A nanobody against bacterial uridine/cytidine kinase

The starting design is a nanobody (VHH) that sits on a mostly helical patch of a bacterial uridine/cytidine kinase, using all three CDR loops and some framework. Every structure and outcome here is a computer prediction, not a measurement.

Target sequence: MKLIGVAGGSGSGKTLFSNLLARRLPKATILSLDQYYLNRPDGVPNEKHDYDIPPAFDFRLYRQHFDDLRQGKPIRMPQFDWESGKRKRETVRIAPGNYLILEGLYILMHASLRGLLSYSFFLESPPDVAVVRRCLRDVREQGVTAEYSLNQYLTFVRPAYLGFVQPTKQFANLVIENGPNSRLDYFADRFLQQHPL

Starting design: QVQLVETGGGLVQPGGSLRLSCTASGFTFNDDMIYWVRQAPGKGLEWLSGIDGDGSFQSYARSVKGRFTISRDNAKNTLYLQMNSLQPDDTAVYFCVKEDDSKEPSDDGYYWGQGTQVTVSS

Here is the predicted structure of the unmutated complex.
Amino acid sequence: MKLIGVAGGSGSGKTLFSNLLARRLPKATILSLDQYYLNRPDGVPNEKHDYDIPPAFDFRLYRQHFDDLRQGKPIRMPQFDWESGKRKRETVRIAPGNYLILEGLYILMHASLRGLLSYSFFLESPPDVAVVRRCLRDVREQGVTAEYSLNQYLTFVRPAYLGFVQPTKQFANLVIENGPNSRLDYFADRFLQQHPL
Amino acid sequence: QVQLVETGGGLVQPGGSLRLSCTASGFTFNDDMIYWVRQAPGKGLEWLSGIDGDGSFQSYARSVKGRFTISRDNAKNTLYLQMNSLQPDDTAVYFCVKEDDSKEPSDDGYYWGQGTQVTVSS
């Protein structure tokens, strides 16, 4: 099994790129860090909880699961419910395959994880494009107001990106600039023709 | 058992400097992300800085970047926070915090020291 890292900030296109890779690789599965949040503490409302800093994530369970998959053991991937801020009871069975795509904000943060990756990408968008993409997605998918989404960006997302996510870009094998007119599908095709994973 | 002990806090005047230390035991120190976190009076937790096991990666919250420096000495199992240009808003309890790498689940996923008080006052 080969491990591929896909990192980047919110609104960078990392999830789209991960899906494009998975469709082009034989028996590839995505293990998204977005499913590995710790439960939001009781009494803290969603709008006051920082989901973007490293302590928001259950890195221990994430590491256990990708280690199990590497050893040929199936796992039960958790599912995070954004509305409740808690892990759902239901899980998703993930079986070992040929490729495992590790996708999320902090895939490149820990040296021990980085050392296991066969290849890694960091997706970067211009900040204005990233904030617009995030806001439009939040309105469409979560039913929040644009004002709410933009305030969350300024309060939590941007500070966490600049302080904790963006510095990990230095460890990527390839940084992908994902502008407003970028063709990630075209990039994936060209990359895989020249660099078989 | 994991133990984290902070020292080096105290009273300092604005513009002054302090160096905090965190001595660790009960785990393989050089394999883990460790952080400095503070809690100002009447405020929530603020995650300030993190450093990975071999020291090759360091991160800083914007509130402290350029003024604070995280470092580690793996031979001494010690984490440091050098704090320069201290201001009254830096007054807080400072905690050393380690990711829980046990195979058993924990509620918060971290081990905490007891904290050390830093007071910046004229």

Numbering is sequential along each chain and follows no antibody scheme. In CDR1, Met33 rests against target Met109 and His110, and Tyr35 against target Pro54. In CDR2, Asp52 forms a salt bridge and Ser56 a hydrogen bond with target Arg114. Binder Phe57 lies among target Met109, Pro167, Thr168 and Phe171, and Ser59 meets target Phe164.

In CDR3, Glu99 hydrogen-bonds to target His110, Asp100 and the Ser102 backbone engage target Arg60, and Tyr110 contacts target Pro54 and Pro55. Framework Trp47 covers target Ile53 and Pro55, while Arg62 touches target Leu162, near the like charge of target Arg158. Each variant is built on and compared with the best design so far, called the template.

Met33Trp + Asp52Glu + Asp107Phe scores below the starting design. No reliable binding pose emerges. Binder Asp107 has no stable contact to lose, so the likelier causes are a bulky indole beside target Met109 and His110, or a longer acid misaligned with target Arg114, though the swaps cannot be separated.

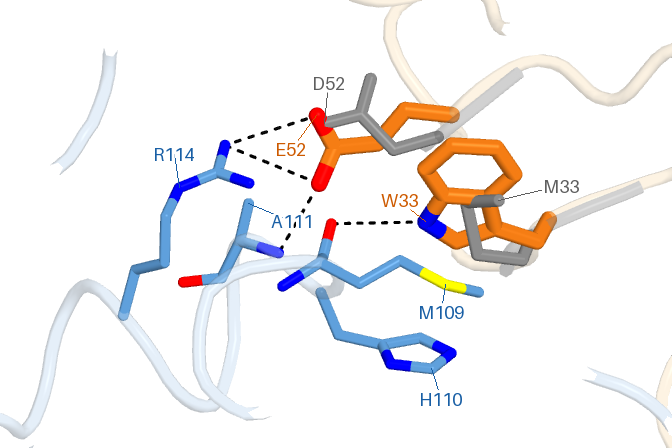
Asp52Glu and Met33Trp near target Met109, His110 and Arg114, with old side chains gray, new ones orange and target residues blue. Dashes in these pictures mark polar contacts in a single prediction; some don't hold up in repeat predictions, and the text doesn't count them.

With Phe57Leu + Ser102Thr + Ser106Asn, predicted affinity rises sharply, and this variant becomes the template. Leu57 keeps the target contacts of the phenylalanine, and binder Ser56 now reaches target Phe171, while binder Arg62 leaves target Leu162. Thr102 loses the backbone hydrogen bond to target Arg60, which position 106 only grazes before and after. Leucine may let CDR2 settle more closely, but no single swap can take the credit.

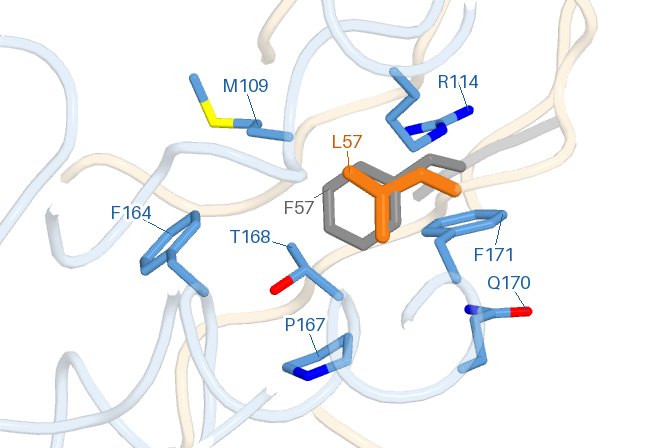
Phe57Leu among target Met109, Pro167, Thr168 and Phe171.

Asp31Arg + Asp32Asn + Tyr35Phe is expected to be a weaker binder than the template. Positions 31 and 32 lose their faint contacts with target Ser112 and Arg63, while Phe35 still meets target Pro54. Binder Arg62 regains target Leu162, and binder Tyr110 its hydrogen bond to the target Pro54 backbone. The contacts do not clearly explain the decline.

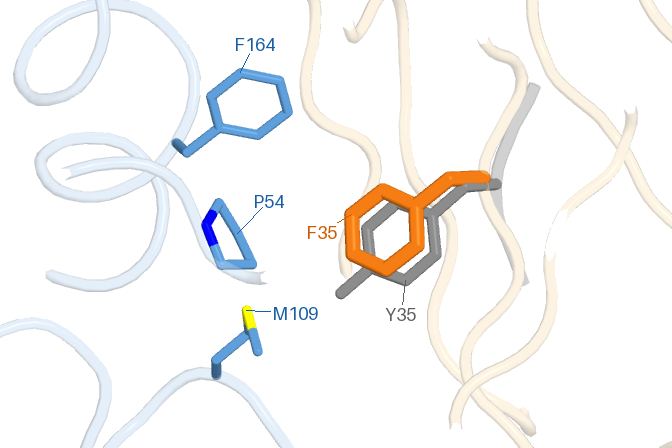
Tyr35Phe beside target Pro54, Met109 and Phe164.

For Ser56Asp, predicted affinity decreases. The aspartate still touches target Phe171 but loses the serine's hydrogen bond to target Arg114 and forms no salt bridge in exchange. An acid near an arginine helps only if the geometry allows pairing, and a small hydroxyl seems to fit better here.

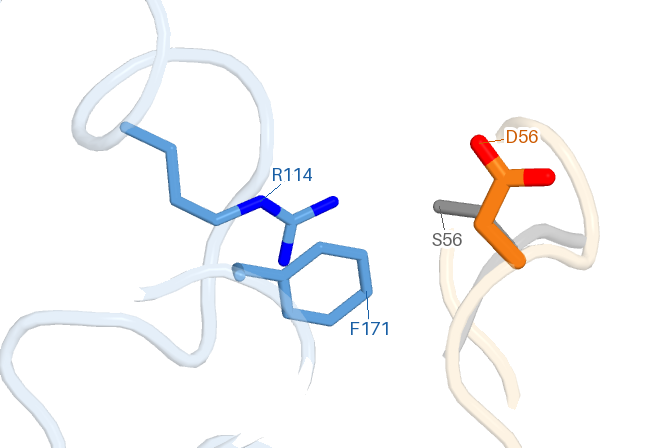
Ser56Asp with target Arg114 and Phe171.

Leu57Asn scores far below the template. Asparagine hydrogen-bonds to the target Met109 backbone and stays against target Phe171, but gives up the leucine's packing with target Met109, Pro167 and Thr168. The two side chains are similar in size, suggesting that a hydrogen bond cannot replace nonpolar surface in this largely hydrophobic patch.

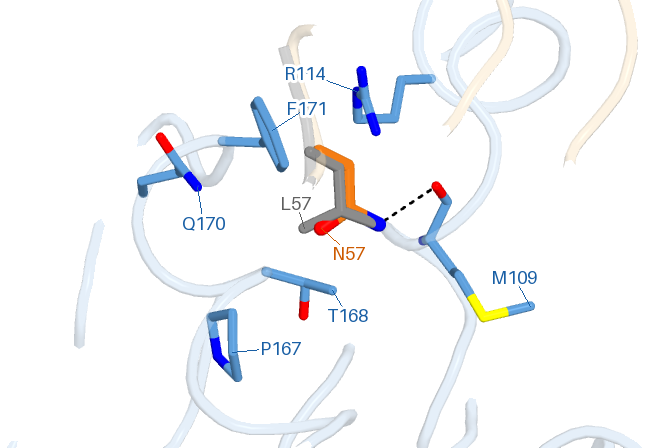
Leu57Asn among target Met109, Pro167, Thr168 and Phe171.

With Leu57Ile + Ser59Asp, predicted affinity falls steeply. The binder cannot be placed with confidence. Isoleucine branches closer to the backbone and may fit the patch around target Phe171 poorly, while aspartate brings a charge to where serine meets target Phe164. Either could be responsible.

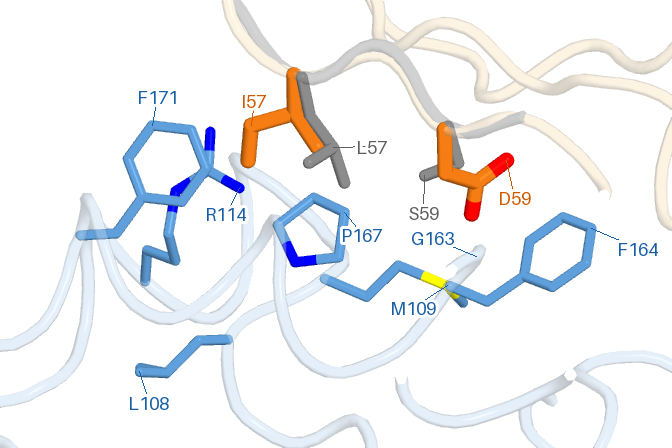
Leu57Ile and Ser59Asp laid onto the template's pose, near target Met109, Phe164, Pro167 and Phe171.

Met33Ile + Asp108Asn has lower predicted affinity. Ile33 touches target Met109 and His110, whereas the template's methionine touches only the former, and position 108 brushes target Leu38 either way. The added contact brings no net benefit, and the reason is not evident.

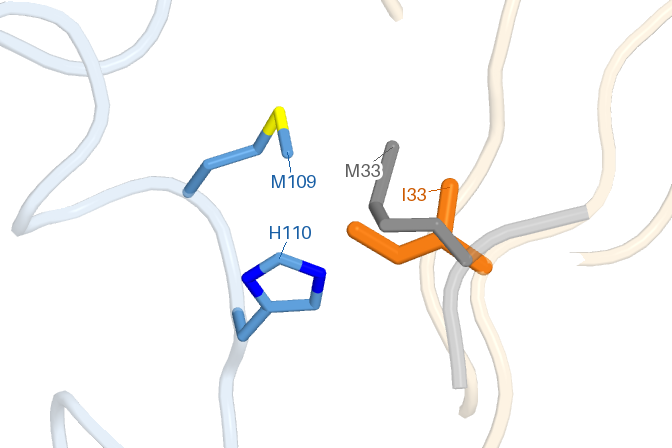
Met33Ile beside target Met109 and His110.

Ser59Thr + Glu99Asp + Asn106Trp is expected to be a much weaker binder. Its pose is uncertain. Aspartate is one methylene shorter than glutamate and may fall short of target His110. The other swaps add bulk beside target Phe164 and Arg60, which could also contribute.

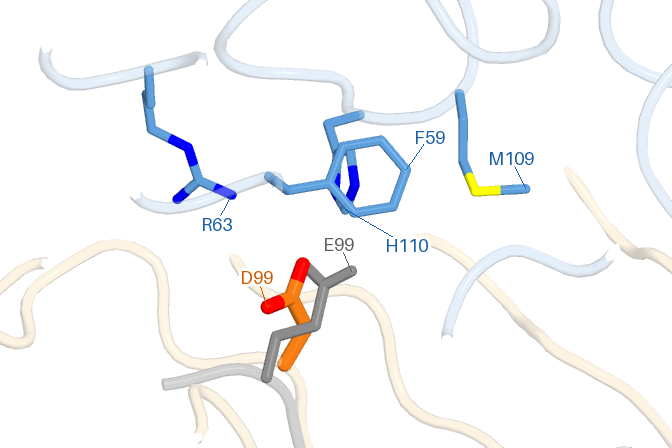
Glu99Asp with target Phe59, Arg63, Met109 and His110.

Lys103Pro scores below the template. Both residues make only glancing contact with target Arg60, so the interface offers no explanation. Proline restricts the backbone and removes an amide hydrogen, which might disturb the shape of CDR3.

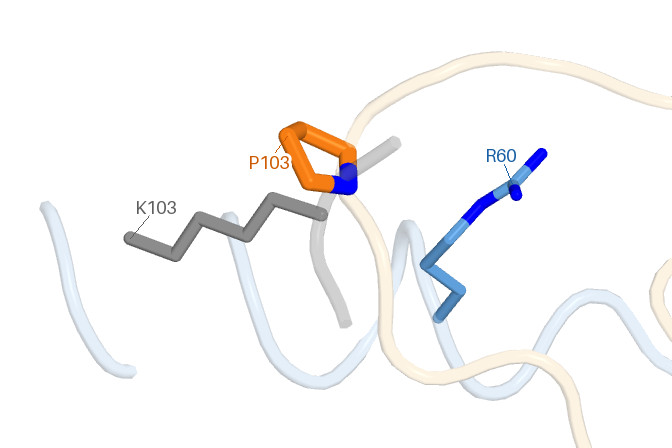
Lys103Pro near target Arg60.

For Ser59Gly + Glu99Asp + Tyr110Arg, predicted affinity decreases greatly. No dependable pose remains. The swaps remove the side chain facing target Phe164, shorten the acid bonded to target His110, and replace the ring against target Pro55 with a flexible cation. Glu99Asp recurs in a large loss, which makes it a suspect without isolating it.

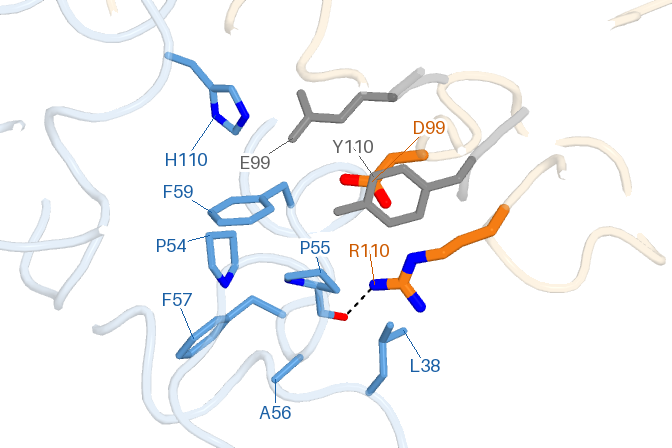
Tyr110Arg and Glu99Asp near target Leu38, Pro54, Pro55 and His110.

Leu57Thr + Glu99Asn + Thr102Asp scores far below the template, with no clear placement on the target. Threonine offers less nonpolar surface to target Met109 and Phe171, and asparagine offers target His110 a shorter, uncharged partner. Both look costlier than the swap at binder position 102, which only skims target Arg60 in the template.

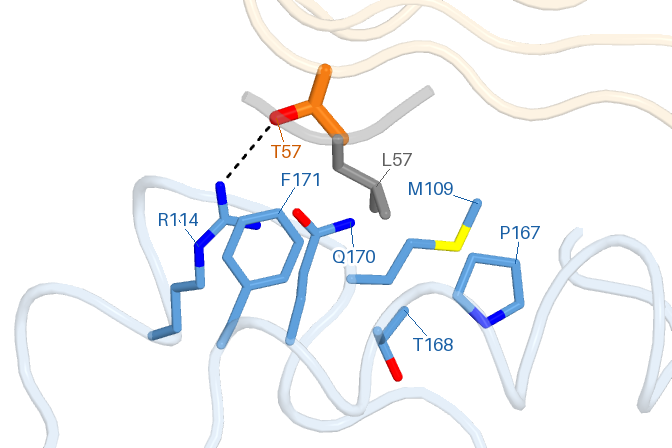
Leu57Thr with target Met109, Pro167, Thr168 and Phe171.

With Met33Leu + Asp52Glu + Glu99Ser, predicted affinity is much lower. The pose is again unresolved. Serine probably cannot reach target His110 as glutamate does, and lengthening the acid at 52 may strain the salt bridge to target Arg114. Leucine also changes the shape presented to target Met109.

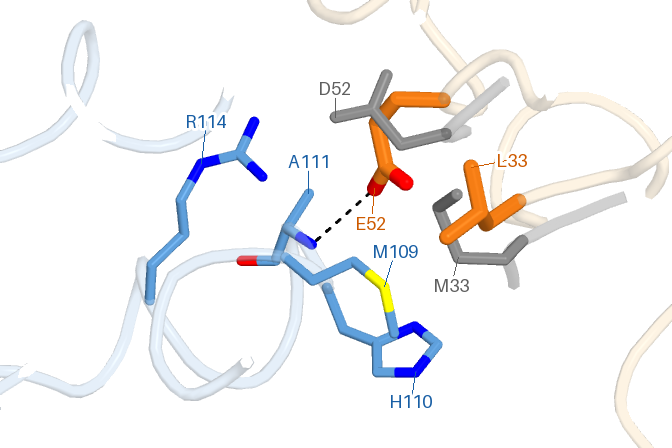
Asp52Glu and Met33Leu near target Met109, His110 and Arg114.

Tyr35Val + Gly109Gln is expected to be a far weaker binder, and no trustworthy complex forms in the prediction. Valine may leave a gap where the tyrosine ring lies against target Pro54. Binder Gly109 hardly contacts target Arg60, but a side chain there could crowd or reshape CDR3.

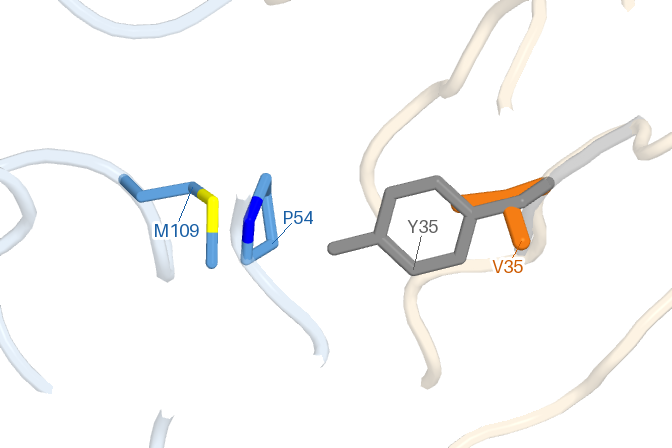
Tyr35Val laid onto the template's pose, beside target Pro54 and Met109.

For Leu57Tyr + Thr102Ser, predicted affinity increases, and both swaps pass into the template. Tyr57 loses target Pro167 but keeps Met109, Thr168 and Phe171, and adds a hydrogen bond to the target Phe164 backbone. Unlike asparagine, it gains a polar contact while retaining most of the packing. The restored Ser102 recovers its backbone hydrogen bond to target Arg60, so either swap may account for the gain.

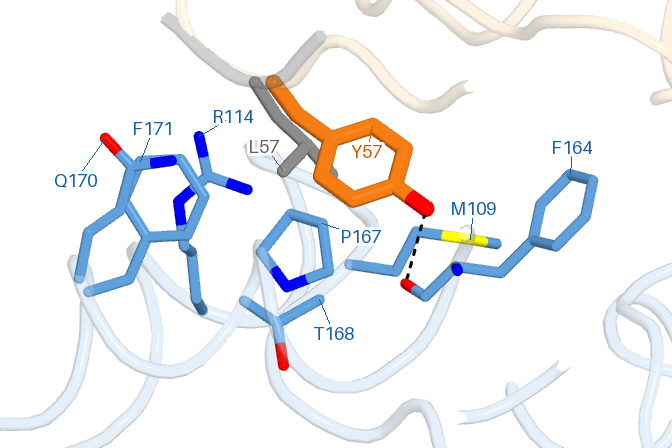
Leu57Tyr among target Met109, Phe164, Thr168 and Phe171.

Asp31Glu leaves predicted affinity about the same, and the template keeps Asp31. Neither acid has a lasting contact with the target, which fits the indifference to a small change in length.

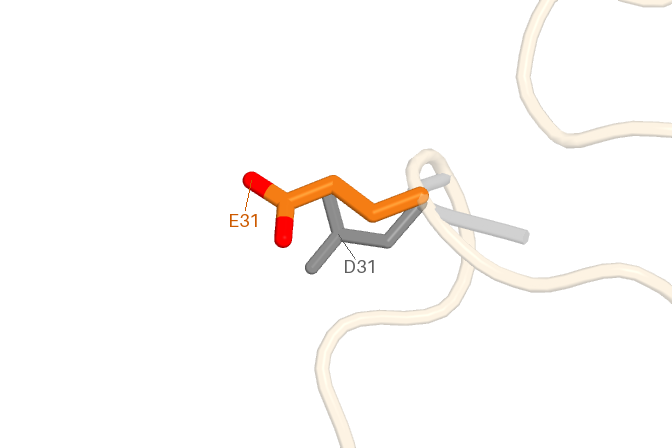
Asp31Glu, with no target residue close enough to be drawn.

With Asp52Phe, predicted affinity falls sharply. The binder has no well-defined pose. Phenylalanine cannot form the salt bridge to target Arg114 and needs much more room. This single swap shows that position 52 matters to the prediction, although lost charge and added bulk remain entangled.

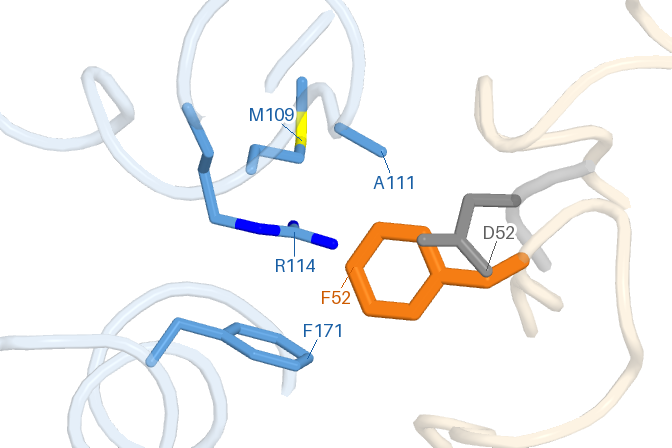
Asp52Phe near target Met109, Ala111, Arg114 and Phe171.

Asp32Trp + Tyr35Ile + Asp52Gln scores far below the template and cannot be positioned reliably. Glutamine removes the charge paired with target Arg114, and isoleucine removes the ring against target Pro54. Tryptophan adds bulk where the template has no stable contact. Any of these could contribute.

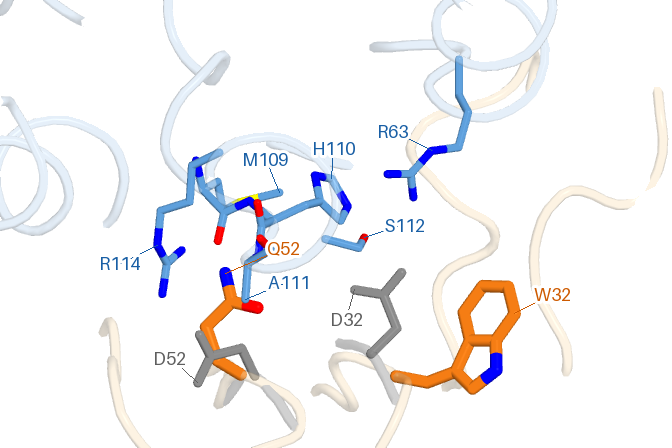
Asp52Gln and Asp32Trp laid onto the template's pose, near target Arg63, His110, Ser112 and Arg114.

Asp32Ser is expected to be a stronger binder and becomes the template. Neither residue holds a steady target contact, and the backbone hydrogen bond from binder Ser102 to target Arg60 disappears. The contacts do not explain the gain; an indirect effect on CDR1 is possible.

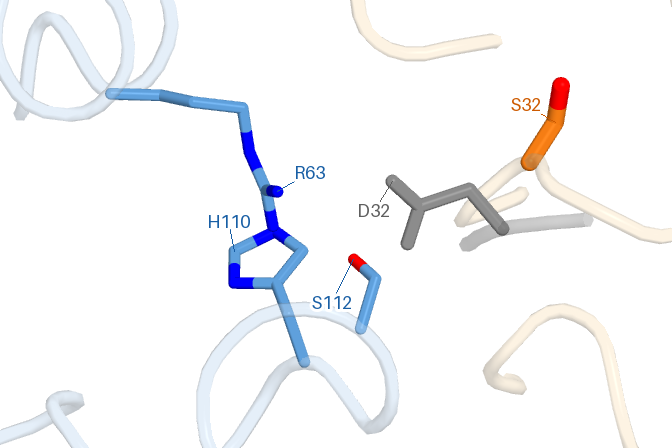
Asp32Ser with target Arg63, His110 and Ser112.

The best design overall differs from the start by Asp32Ser + Phe57Tyr + Ser106Asn. It scores far above the starting design, and its interface is predicted with confidence.

Final design: QVQLVETGGGLVQPGGSLRLSCTASGFTFNDSMIYWVRQAPGKGLEWLSGIDGDGSYQSYARSVKGRFTISRDNAKNTLYLQMNSLQPDDTAVYFCVKEDDSKEPNDDGYYWGQGTQVTVSS

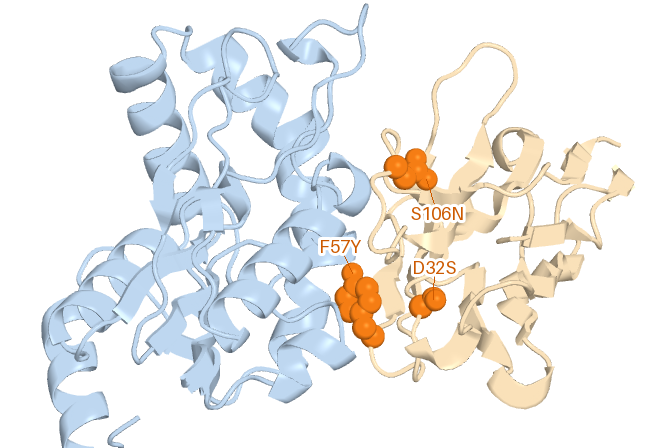
The final complex, with the target pale blue, the binder pale orange and side chains that differ from the start as orange spheres.

Against this target, the predictions favor a binder anchored by CDR2. Position 57 suits a side chain with ample nonpolar surface against target Met109, Thr168 and Phe171: leucine serves, as does tyrosine, which also bonds to the target Phe164 backbone. Target Arg114 is best met by a short acid at 52 and a small hydroxyl at 56.

With less certainty, since these positions change only in combination, the predictions favor keeping Met33 against target Met109, Tyr35 and Tyr110 against target Pro54 and Pro55, Ser59 against target Phe164, and the long acid Glu99 at target His110. The final framework also takes part, though no swap tests it: Trp47 covers target Ile53 and Pro55, and Tyr60 through Arg62 run along target Leu162 through Phe164. At the binder's edge, serine is preferred to aspartate at 32, and either acid is tolerated at 31.

The predictions argue most directly against a bulky nonpolar ring at binder position 52, aspartate at 56, a small polar amide at 57 and proline at 103. They also counsel caution about shortening Glu99 or removing the ring at 35.